Designing a minibinder against a Quadrisphaera acetyltransferase

The target is a GNAT family acetyltransferase from Quadrisphaera, or possibly one domain of it.

Target sequence: MRRLVVAEVDASDLTTCRLLAAFEQRRDALLPVAFLAFDDEVELIHTAPSHRRRGIGSALLALARQEVPALRYSGEQTEDGAAWARARGLDVPHADTFTPDAEVAWMASAVYLFLTHTEAEELQQLRPLRLPRRLSMRFPGRRRSR

The starting binder is a helical protein of 69 residues: MSEFEEALEILRRAARILKELGLISEEEARAMVDSYKEGFERFPHHIGFFLRVLRRYLRIVERKEERRR

Backbone model:
């Protein structure tokens, strides 16, 4: 029913990061549902709550790694299963009173505001987003030792 | 003017235009500004990136106003 598409978004006047975004295609609109901001490492990755557990983040990472094979996550690996499951694309300070999820959500809101108002000419190579079938086994094993 | 004050000014201006266009209510305009202000206060080190996004957002909102007639 609702088709997912992906494009690289031209954000060069706002940031040095590259920006891949996934959209849900609606009748006359593209609704942003996920994105990956990166350079030589993942700077920010987010998937809207309504679209989680569909492998969208993994698909965006795979696309970015096709162009940047040594793409790194910034952040610390401290626990086995938690490290495998958590996205750690951000190397931002945490306030004592805030959780990482709240800070990530705040930054993501800026990116979604930008994506919601993106012009068609700012989209590059818009194409269907191919999702992995079943997916958690596609992450790097049980431990992150990179 | 500080980046914090500039971001709020941009938001207030965008909210005012959207309200005048009938796209949001007075209550919605106030809630929008208050919500973003809270986020700027919680995460001040991200405000520079947010400000760049907001400047672009304001231009889009202003184009809607210009096309009104």
């Amino acid at each position: 029913m609702r088709r997912l598409v992906v494009a690289e978004v031209d954000a060069s006047d706002l940031t040095t990061c590259r920006l891949l975004a996934a959209f849900e295609q609606r009748r006359d609109a593209l609704l942003p549902v996920a994105f990956l901001a990166f350079d030589d490492e993942v700077e920010l990755i987010h998937t809207a709550p309504s679209h989680r557990r569909r492998g969208i983040g993994s698909a965006l990472l795979a696309l970015a790694r096709q162009e940047v094979p040594a793409l790194r996550y910034s952040g610390e690996q401290t626990e086995d299963g938690a490290a495998w499951a958590r996205a750690r694309g951000l190397d931002v300070p945490h306030a004592d009173t805030f959780t990482p999820d709240a800070e990530v959500a705040w930054m993501a809101s800026a990116v979604y505001l930008f994506l919601t108002h993106t012009e068609a000419e700012e989209l590059q190579q818009l194409r269907p987003l191919r999702l992995p079938r079943r997916l958690s086994m596609r992450f790097p094993g049980r431990r992150r030792s990179r | 003017m500080s980046e914090f004050e500039e971001a709020l000014e941009i938001l207030r201006r965008a909210a005012r235009i959207l309200k005048e266009l009938g796209l949001i209510s007075e209550e919605e305009a106030r809630a929008m500004v208050d919500s973003y202000k809270e986020g700027f206060e919680r995460f001040p080190h991200h405000i520079g990136f947010f400000l760049r996004v907001l400047r672009r957002y304001l231009r889009i909102v202003e184009r809607k106003e210009e096309r009104r007639r």

The site centres on a helical stretch of the target that presents E103, W106, M107, A110, V111, L113, F114 and H117, with D13, L14, E119 and E122 nearby. The binder meets it mainly with its second and third helices. Every structure and outcome here is computed, and nothing has been measured in a lab. Changes are always made to the binder, starting from the best design so far, and the contact partners named are the target's.

1. What do F40L, F50V and R63Q do to predicted binding? They impair it. L40, in the second helix, still touches W106, but V50, in the third, keeps W106 and loses A110. Q63 gives up the salt bridge to E119. Smaller side chains probably cover the target's nonpolar surface less well, though the loss can't be assigned to one change.

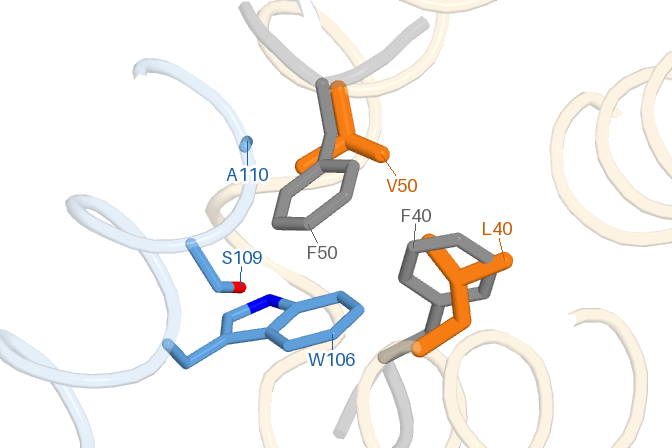
F50V and F40L beside target W106, S109 and A110, with old side chains gray, new ones orange and target residues blue. The close-ups each come from a single predicted structure, whose polar contacts are dashed; the text follows the consensus of the predictions, so the two can differ.

2. Do F49Y, V53K and R56Q help, hurt or make no difference? They hurt badly in the prediction, leaving no reliable binding arrangement. In the starting design, F49 lies on A110 and V111, V53 on A110, L113 and F114, and R56 pairs with E122. A hydroxyl and a charged lysine are likely poor fits for so greasy a patch.

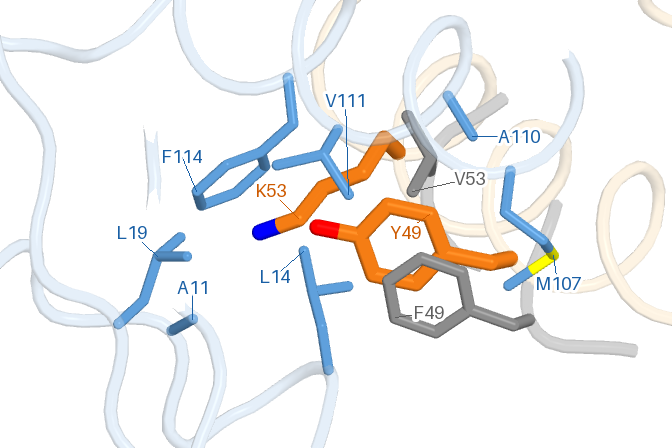
F49Y and V53K overlaid on the earlier pose, near target L14, A110, V111 and F114.

3. Where does a design with H46M and F49N rank against the best so far? Far below it in predicted binding, with no dependable placement on the target. H46 normally hydrogen-bonds to E103 while touching V92, W106 and M107. Methionine can't make that bond, and a small, polar asparagine seems a poor substitute for F49's ring over A110 and V111.

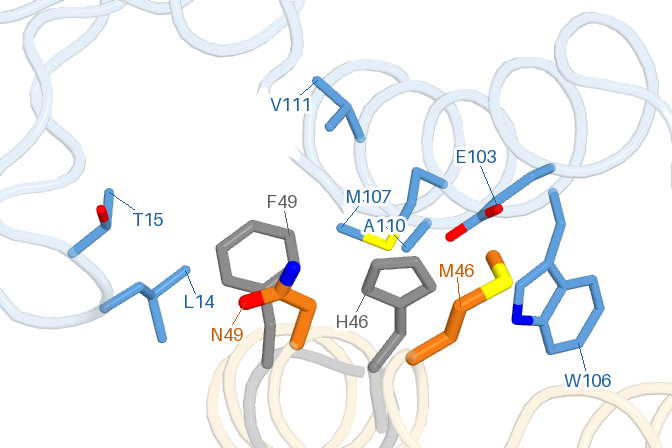
H46M and F49N overlaid on the earlier pose, near target E103, W106, M107, A110 and V111.

4. Does a design with Y36L, R42Q and F50M outperform the best so far? No, it is predicted to do far worse. L36 and M50 both keep W106, M50 even adds M107, and Q42 loses only glancing contacts. A few contacts appear elsewhere, while the binder's F49 leaves A110. This hardly explains so large a drop, though W106 may prefer aromatic neighbours.

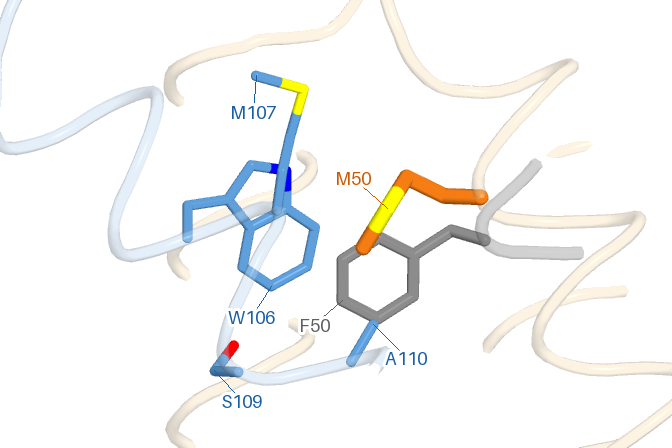
F50M beside target W106, M107, S109 and A110.

5. How do R42I, F43W and Y57I affect modelled binding? They impair it severely, and the binder's position becomes uncertain. R42 only grazes the target in the starting design, but F43, in the loop before the third helix, nestles against F98, A102, E103 and W106, and Y57 covers L113 and H117. Tryptophan may be too bulky for the loop's niche, but that is a guess.

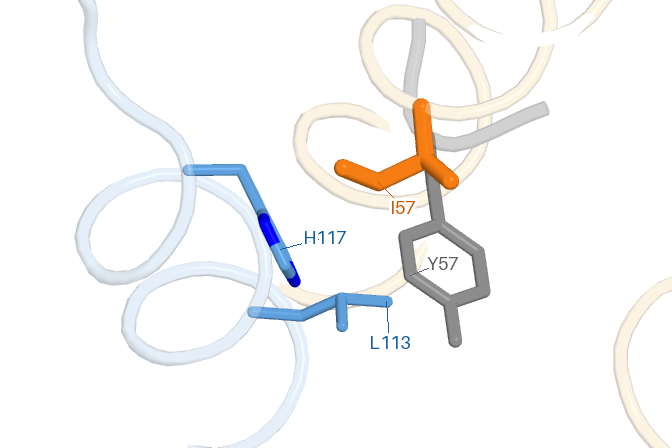
Y57I overlaid on the earlier pose, beside target L113 and H117.

6. Are Y36P and R52V helpful, harmful or neutral? Very harmful, by the prediction, and the binder adopts a different pose. P36 loses tyrosine's contact with W106, and proline tends to disrupt a helix. V52 touches A110, but its side chain can't replace arginine's hydrogen bond to the backbone of L14.

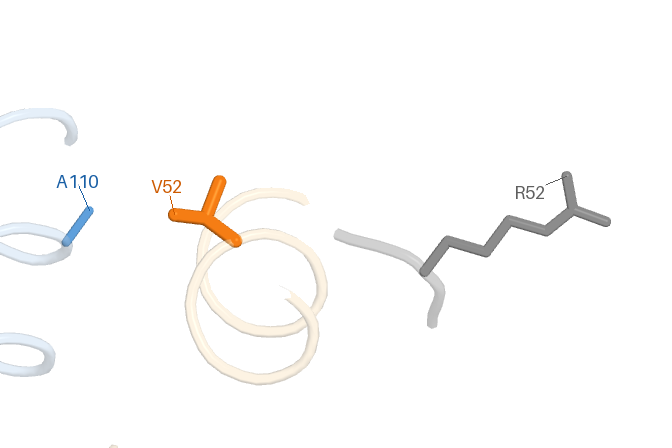
R52V beside target A110, with the old binder overlaid on the new pose.

7. How should F43K, L54H and Y57M rank against the best design so far? Far below it in computed binding. K43 swaps nonpolar packing for salt bridges to E76 and E103, H54 loses a slight touch on L113, and M57 keeps L113 but not H117. The binder shifts, its F40 leaves W106, and its H45 and H46 stop hydrogen-bonding to E103. The new charge pairs don't seem to make up for all that.

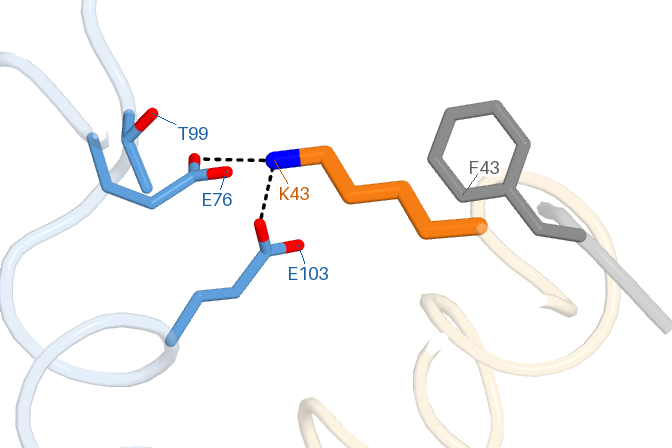
F43K beside target E76, T99 and E103, with the old binder overlaid on the new pose.

8. Do S35V, R42F and H46I beat the best design so far? No, predicted binding falls far short, with no trustworthy pose. S35 and R42 only brush the target to begin with, so suspicion falls on H46I. Like methionine earlier, isoleucine can't hydrogen-bond to E103, although neither change is tested alone.

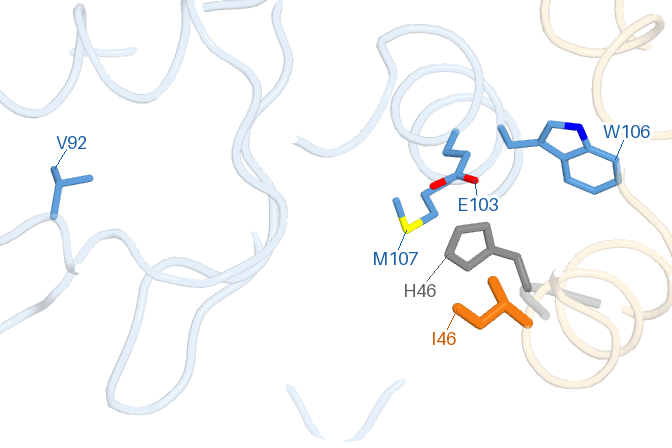
H46I beside target V92, E103, W106 and M107.

9. What do Y36I and V53F mean for predicted binding? They weaken it. I36 only skims W106, where tyrosine made solid contact. F53 keeps F114 but trades A110 and L113 for L14 and V111, and the binder's F49 also loses A110. Salt bridges rearrange further along the helix. The larger ring at 53 may crowd a spot that valine fits snugly.

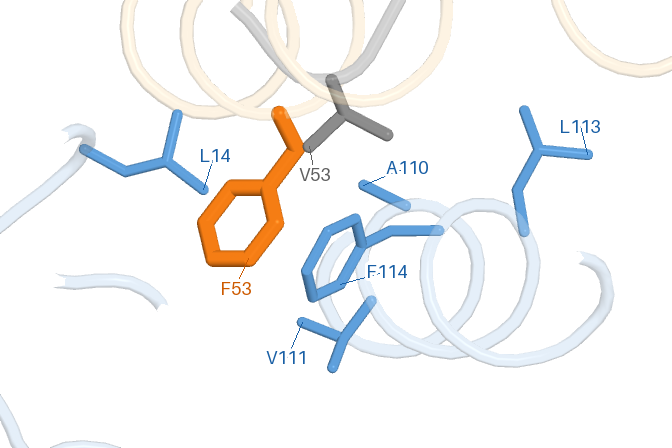
V53F beside target L14, A110, V111, L113 and F114.

10. Do Y36F, R42E and R63A help, hurt or leave things unchanged? They hurt predicted binding. F36 extends its reach from W106 to S109, A110 and L113, but E42 makes no lasting contact and A63 loses the salt bridge to E119. Glutamate at 42 might be unwelcome near the target's acidic E103, though the contacts don't settle the cause.

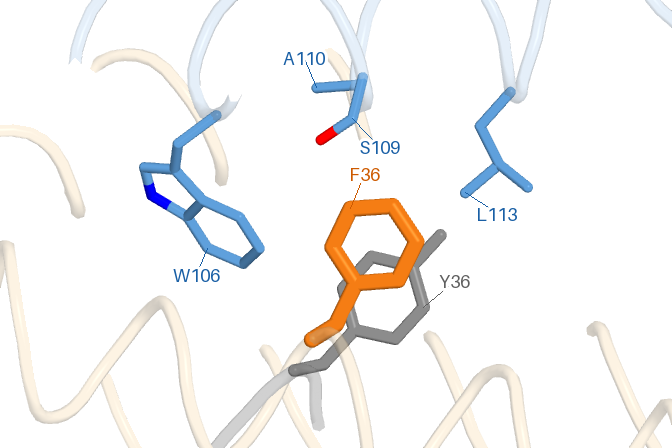
Y36F beside target W106, S109, A110 and L113.

11. Where do Y36F, R56H and Y57V place the design against the best so far? Above it in predicted binding, so all three carry forward. F36 touches L113 as well as W106. H56 keeps F114 and exchanges arginine's bonds to E122 and the H117 backbone for a hydrogen bond to D13. V57 retains L113 and H117, although the binder's I60 leaves H117. More compact side chains may let the helix settle better, but the credit belongs to the group.

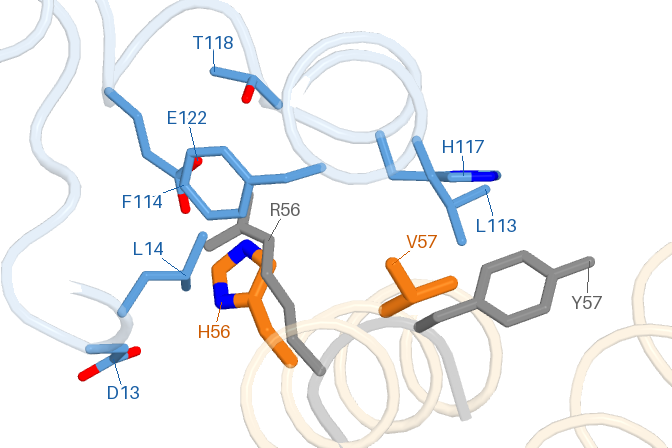
R56H and Y57V beside target D13, L113, F114, H117 and E122.

12. Does adding L18V, F40Y and F43L improve on the best design so far? No, it is computed to do far worse, in a different pose. Position 18, in the first helix, moves from H117 to S109 and L113. Y40 and L43 both lose hold of the target, suggesting that the two phenylalanines help seat the binder around W106.

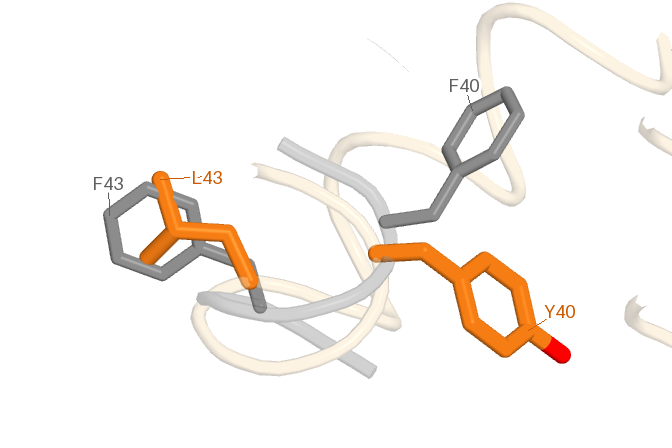
F43L and F40Y, with the old binder overlaid on the new pose and no target residue close enough to draw.

13. What is the predicted effect of H46R and F50M on binding? They impair it greatly, and the pose changes. R46 forms a salt bridge with E103 but loses histidine's contact with M107, while M50 keeps W106 and moves from A110 to E103. Complementing E103's charge is apparently not enough, and the shape of the original rings may matter too.

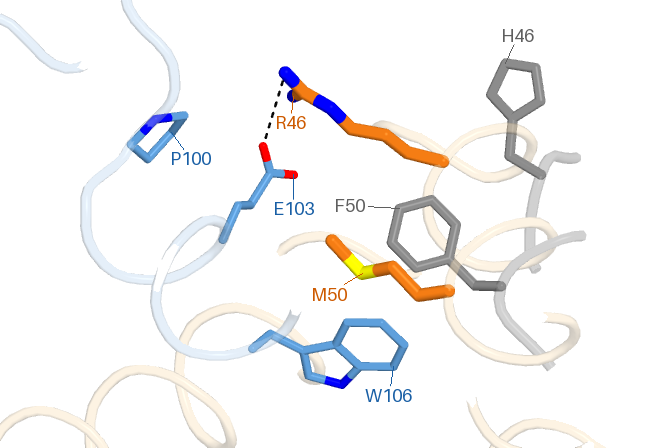
H46R and F50M beside target P100, E103 and W106, with the old binder overlaid on the new pose.

14. Are L23E and R63A a help, a hindrance or neither? A help, in the prediction, and both carry forward. Loop position 23 has no stable target contact before or after, and A63 gives up the salt bridge to E119, so the contacts don't explain the gain. R63A also appears in the less successful design 10, so its effect may depend on its company, but that bridge looks dispensable.

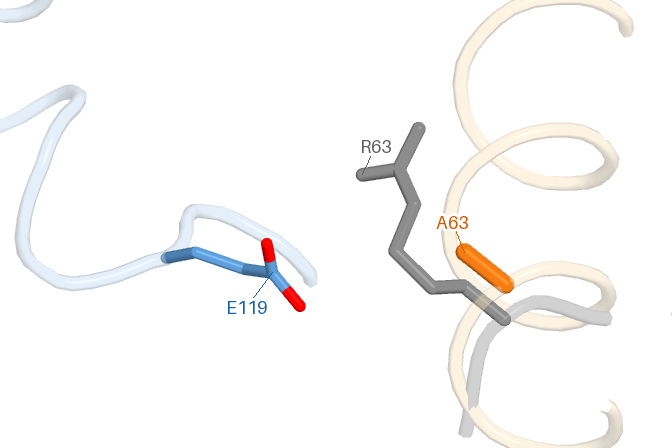
R63A beside target E119.

15. How does a design with F40W, F50Y and L54N compare with the best so far? It ranks far lower in predicted binding. W40 merely grazes W106, which phenylalanine contacts firmly. Y50 retains W106 and A110, and N54 stays at the edge of L113. The binder's F36 loses L113, while its I60 regains H117. Extra bulk and polarity may disturb this closely fitted nonpolar cluster.

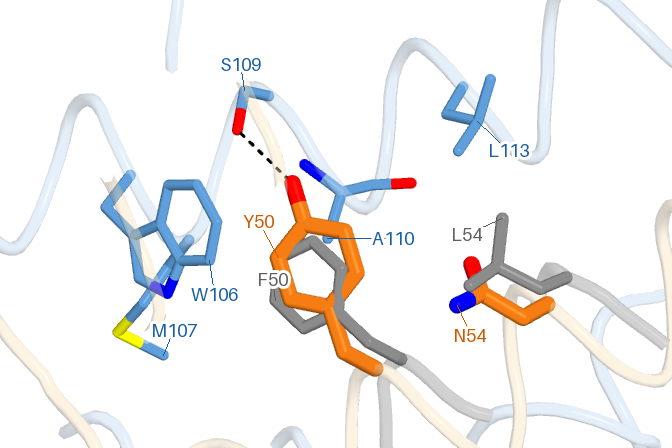
F50Y and L54N beside target W106, M107, A110 and L113.

16. Do F49Y, R52E and V61T outperform the best design so far? No, they underperform badly in the model. The binder shifts, and none of the three holds a contact. Gone are F49's fit among L14, M107, A110 and V111, R52's hydrogen bond to the L14 backbone, and V61's light touch on H117. The hydroxyl may be hard to bury, and glutamate could be repelled by the target's D13.

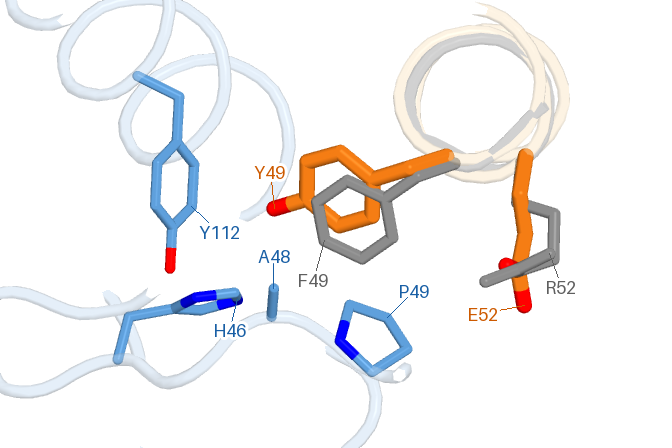
F49Y and R52E near the target's H46, A48, P49 and Y112, with the old binder overlaid on the new pose.

17. How does predicted binding respond to L18Q, F50M and R52H? It weakens. Q18 stays on H117 and adds a hydrogen bond, and M50 keeps W106 and A110. H52, however, only brushes D13 and L14, perhaps because it is too short to make arginine's backbone hydrogen bond. Losing the ring at 50 could also contribute.

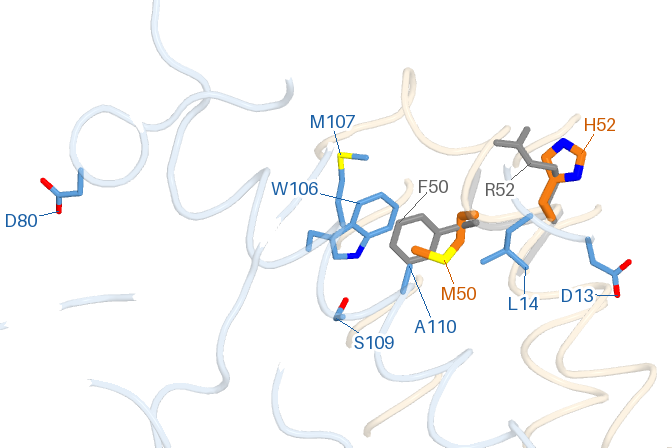
F50M and R52H beside target D13, L14, W106 and A110.

18. Do F36I, V57E and I60M help, hurt or do nothing? They hurt predicted binding a great deal. I36 loses L113 and scarcely reaches W106, and M60 loosens isoleucine's contact with E119. E57 still touches L113 and H117, but it puts a charge against a leucine, which is probably costly.

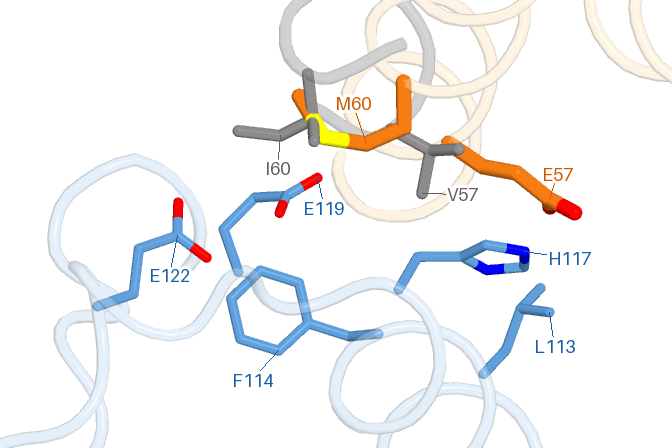
V57E and I60M beside target L113, H117 and E119.

19. Where do L18M and F43I rank against the best design so far? About level in predicted binding, so they aren't kept. M18 adds L113 to H117, and I43 keeps E103 and W106 but loses A102. The binder's E23, M32 and S35 gain contacts, while its F36 and F40 leave W106 and its H46 loses the hydrogen bond to E103. The gains and losses may simply cancel.

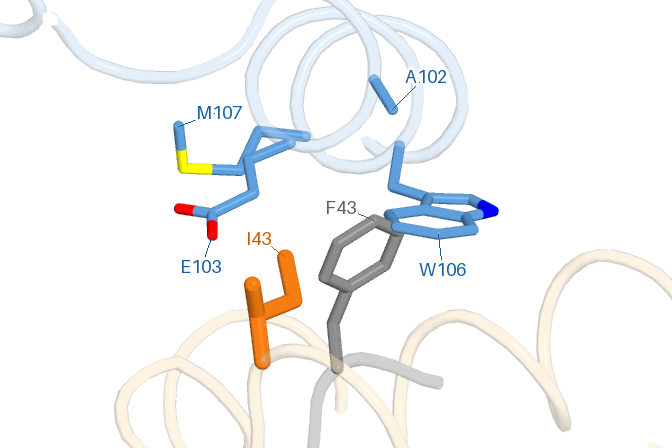
F43I beside target A102, E103, W106 and M107.

The best overall is design 14, which carries L23E, Y36F, R56H, Y57V and R63A and is predicted to bind far better than the start, with a confidently modelled interface.

Final sequence: MSEFEEALEILRRAARILKELGEISEEEARAMVDSFKEGFERFPHHIGFFLRVLRHVLRIVEAKEERRR

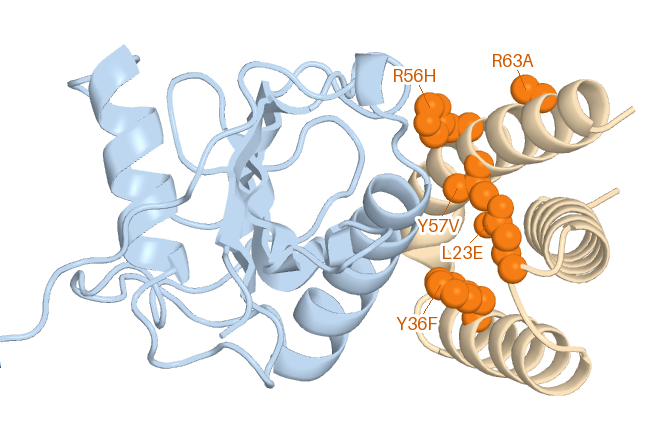
The final complex, with the target pale blue, the binder pale orange and the side chains that differ from the start as orange spheres.

So what does this target want? The predictions favor a nonpolar face along its helix. The binder's F36, F40, F43 and F50 gather around the target's W106, F49 covers L14, M107, A110 and V111, and a compact V53 fits among L14, A110, L113 and F114. Phenylalanine is the favored choice at those aromatic positions, although isoleucine at 43 is tolerated alongside L18M. Further along, the binder's H56 rests on F114, V57 on L113 and H117, and L18 on H117.

At the edges, the predictions favor specific hydrogen bonds: the binder's H45 and H46 to the target's E103, and its R52 to the backbone of L14. Salt bridges look more negotiable, since the final design does without those from positions 56 and 63 and instead pairs its R59 with D13 and its R67 with E119.

The predictions argue against charged or polar replacements at binder positions 49, 53 and 57, added hydroxyls or bulk in the phenylalanine cluster, proline at 36, and replacing F50, H46 or R52. Since every design combines several changes, these preferences are inferred from patterns, and no single change is shown to be responsible.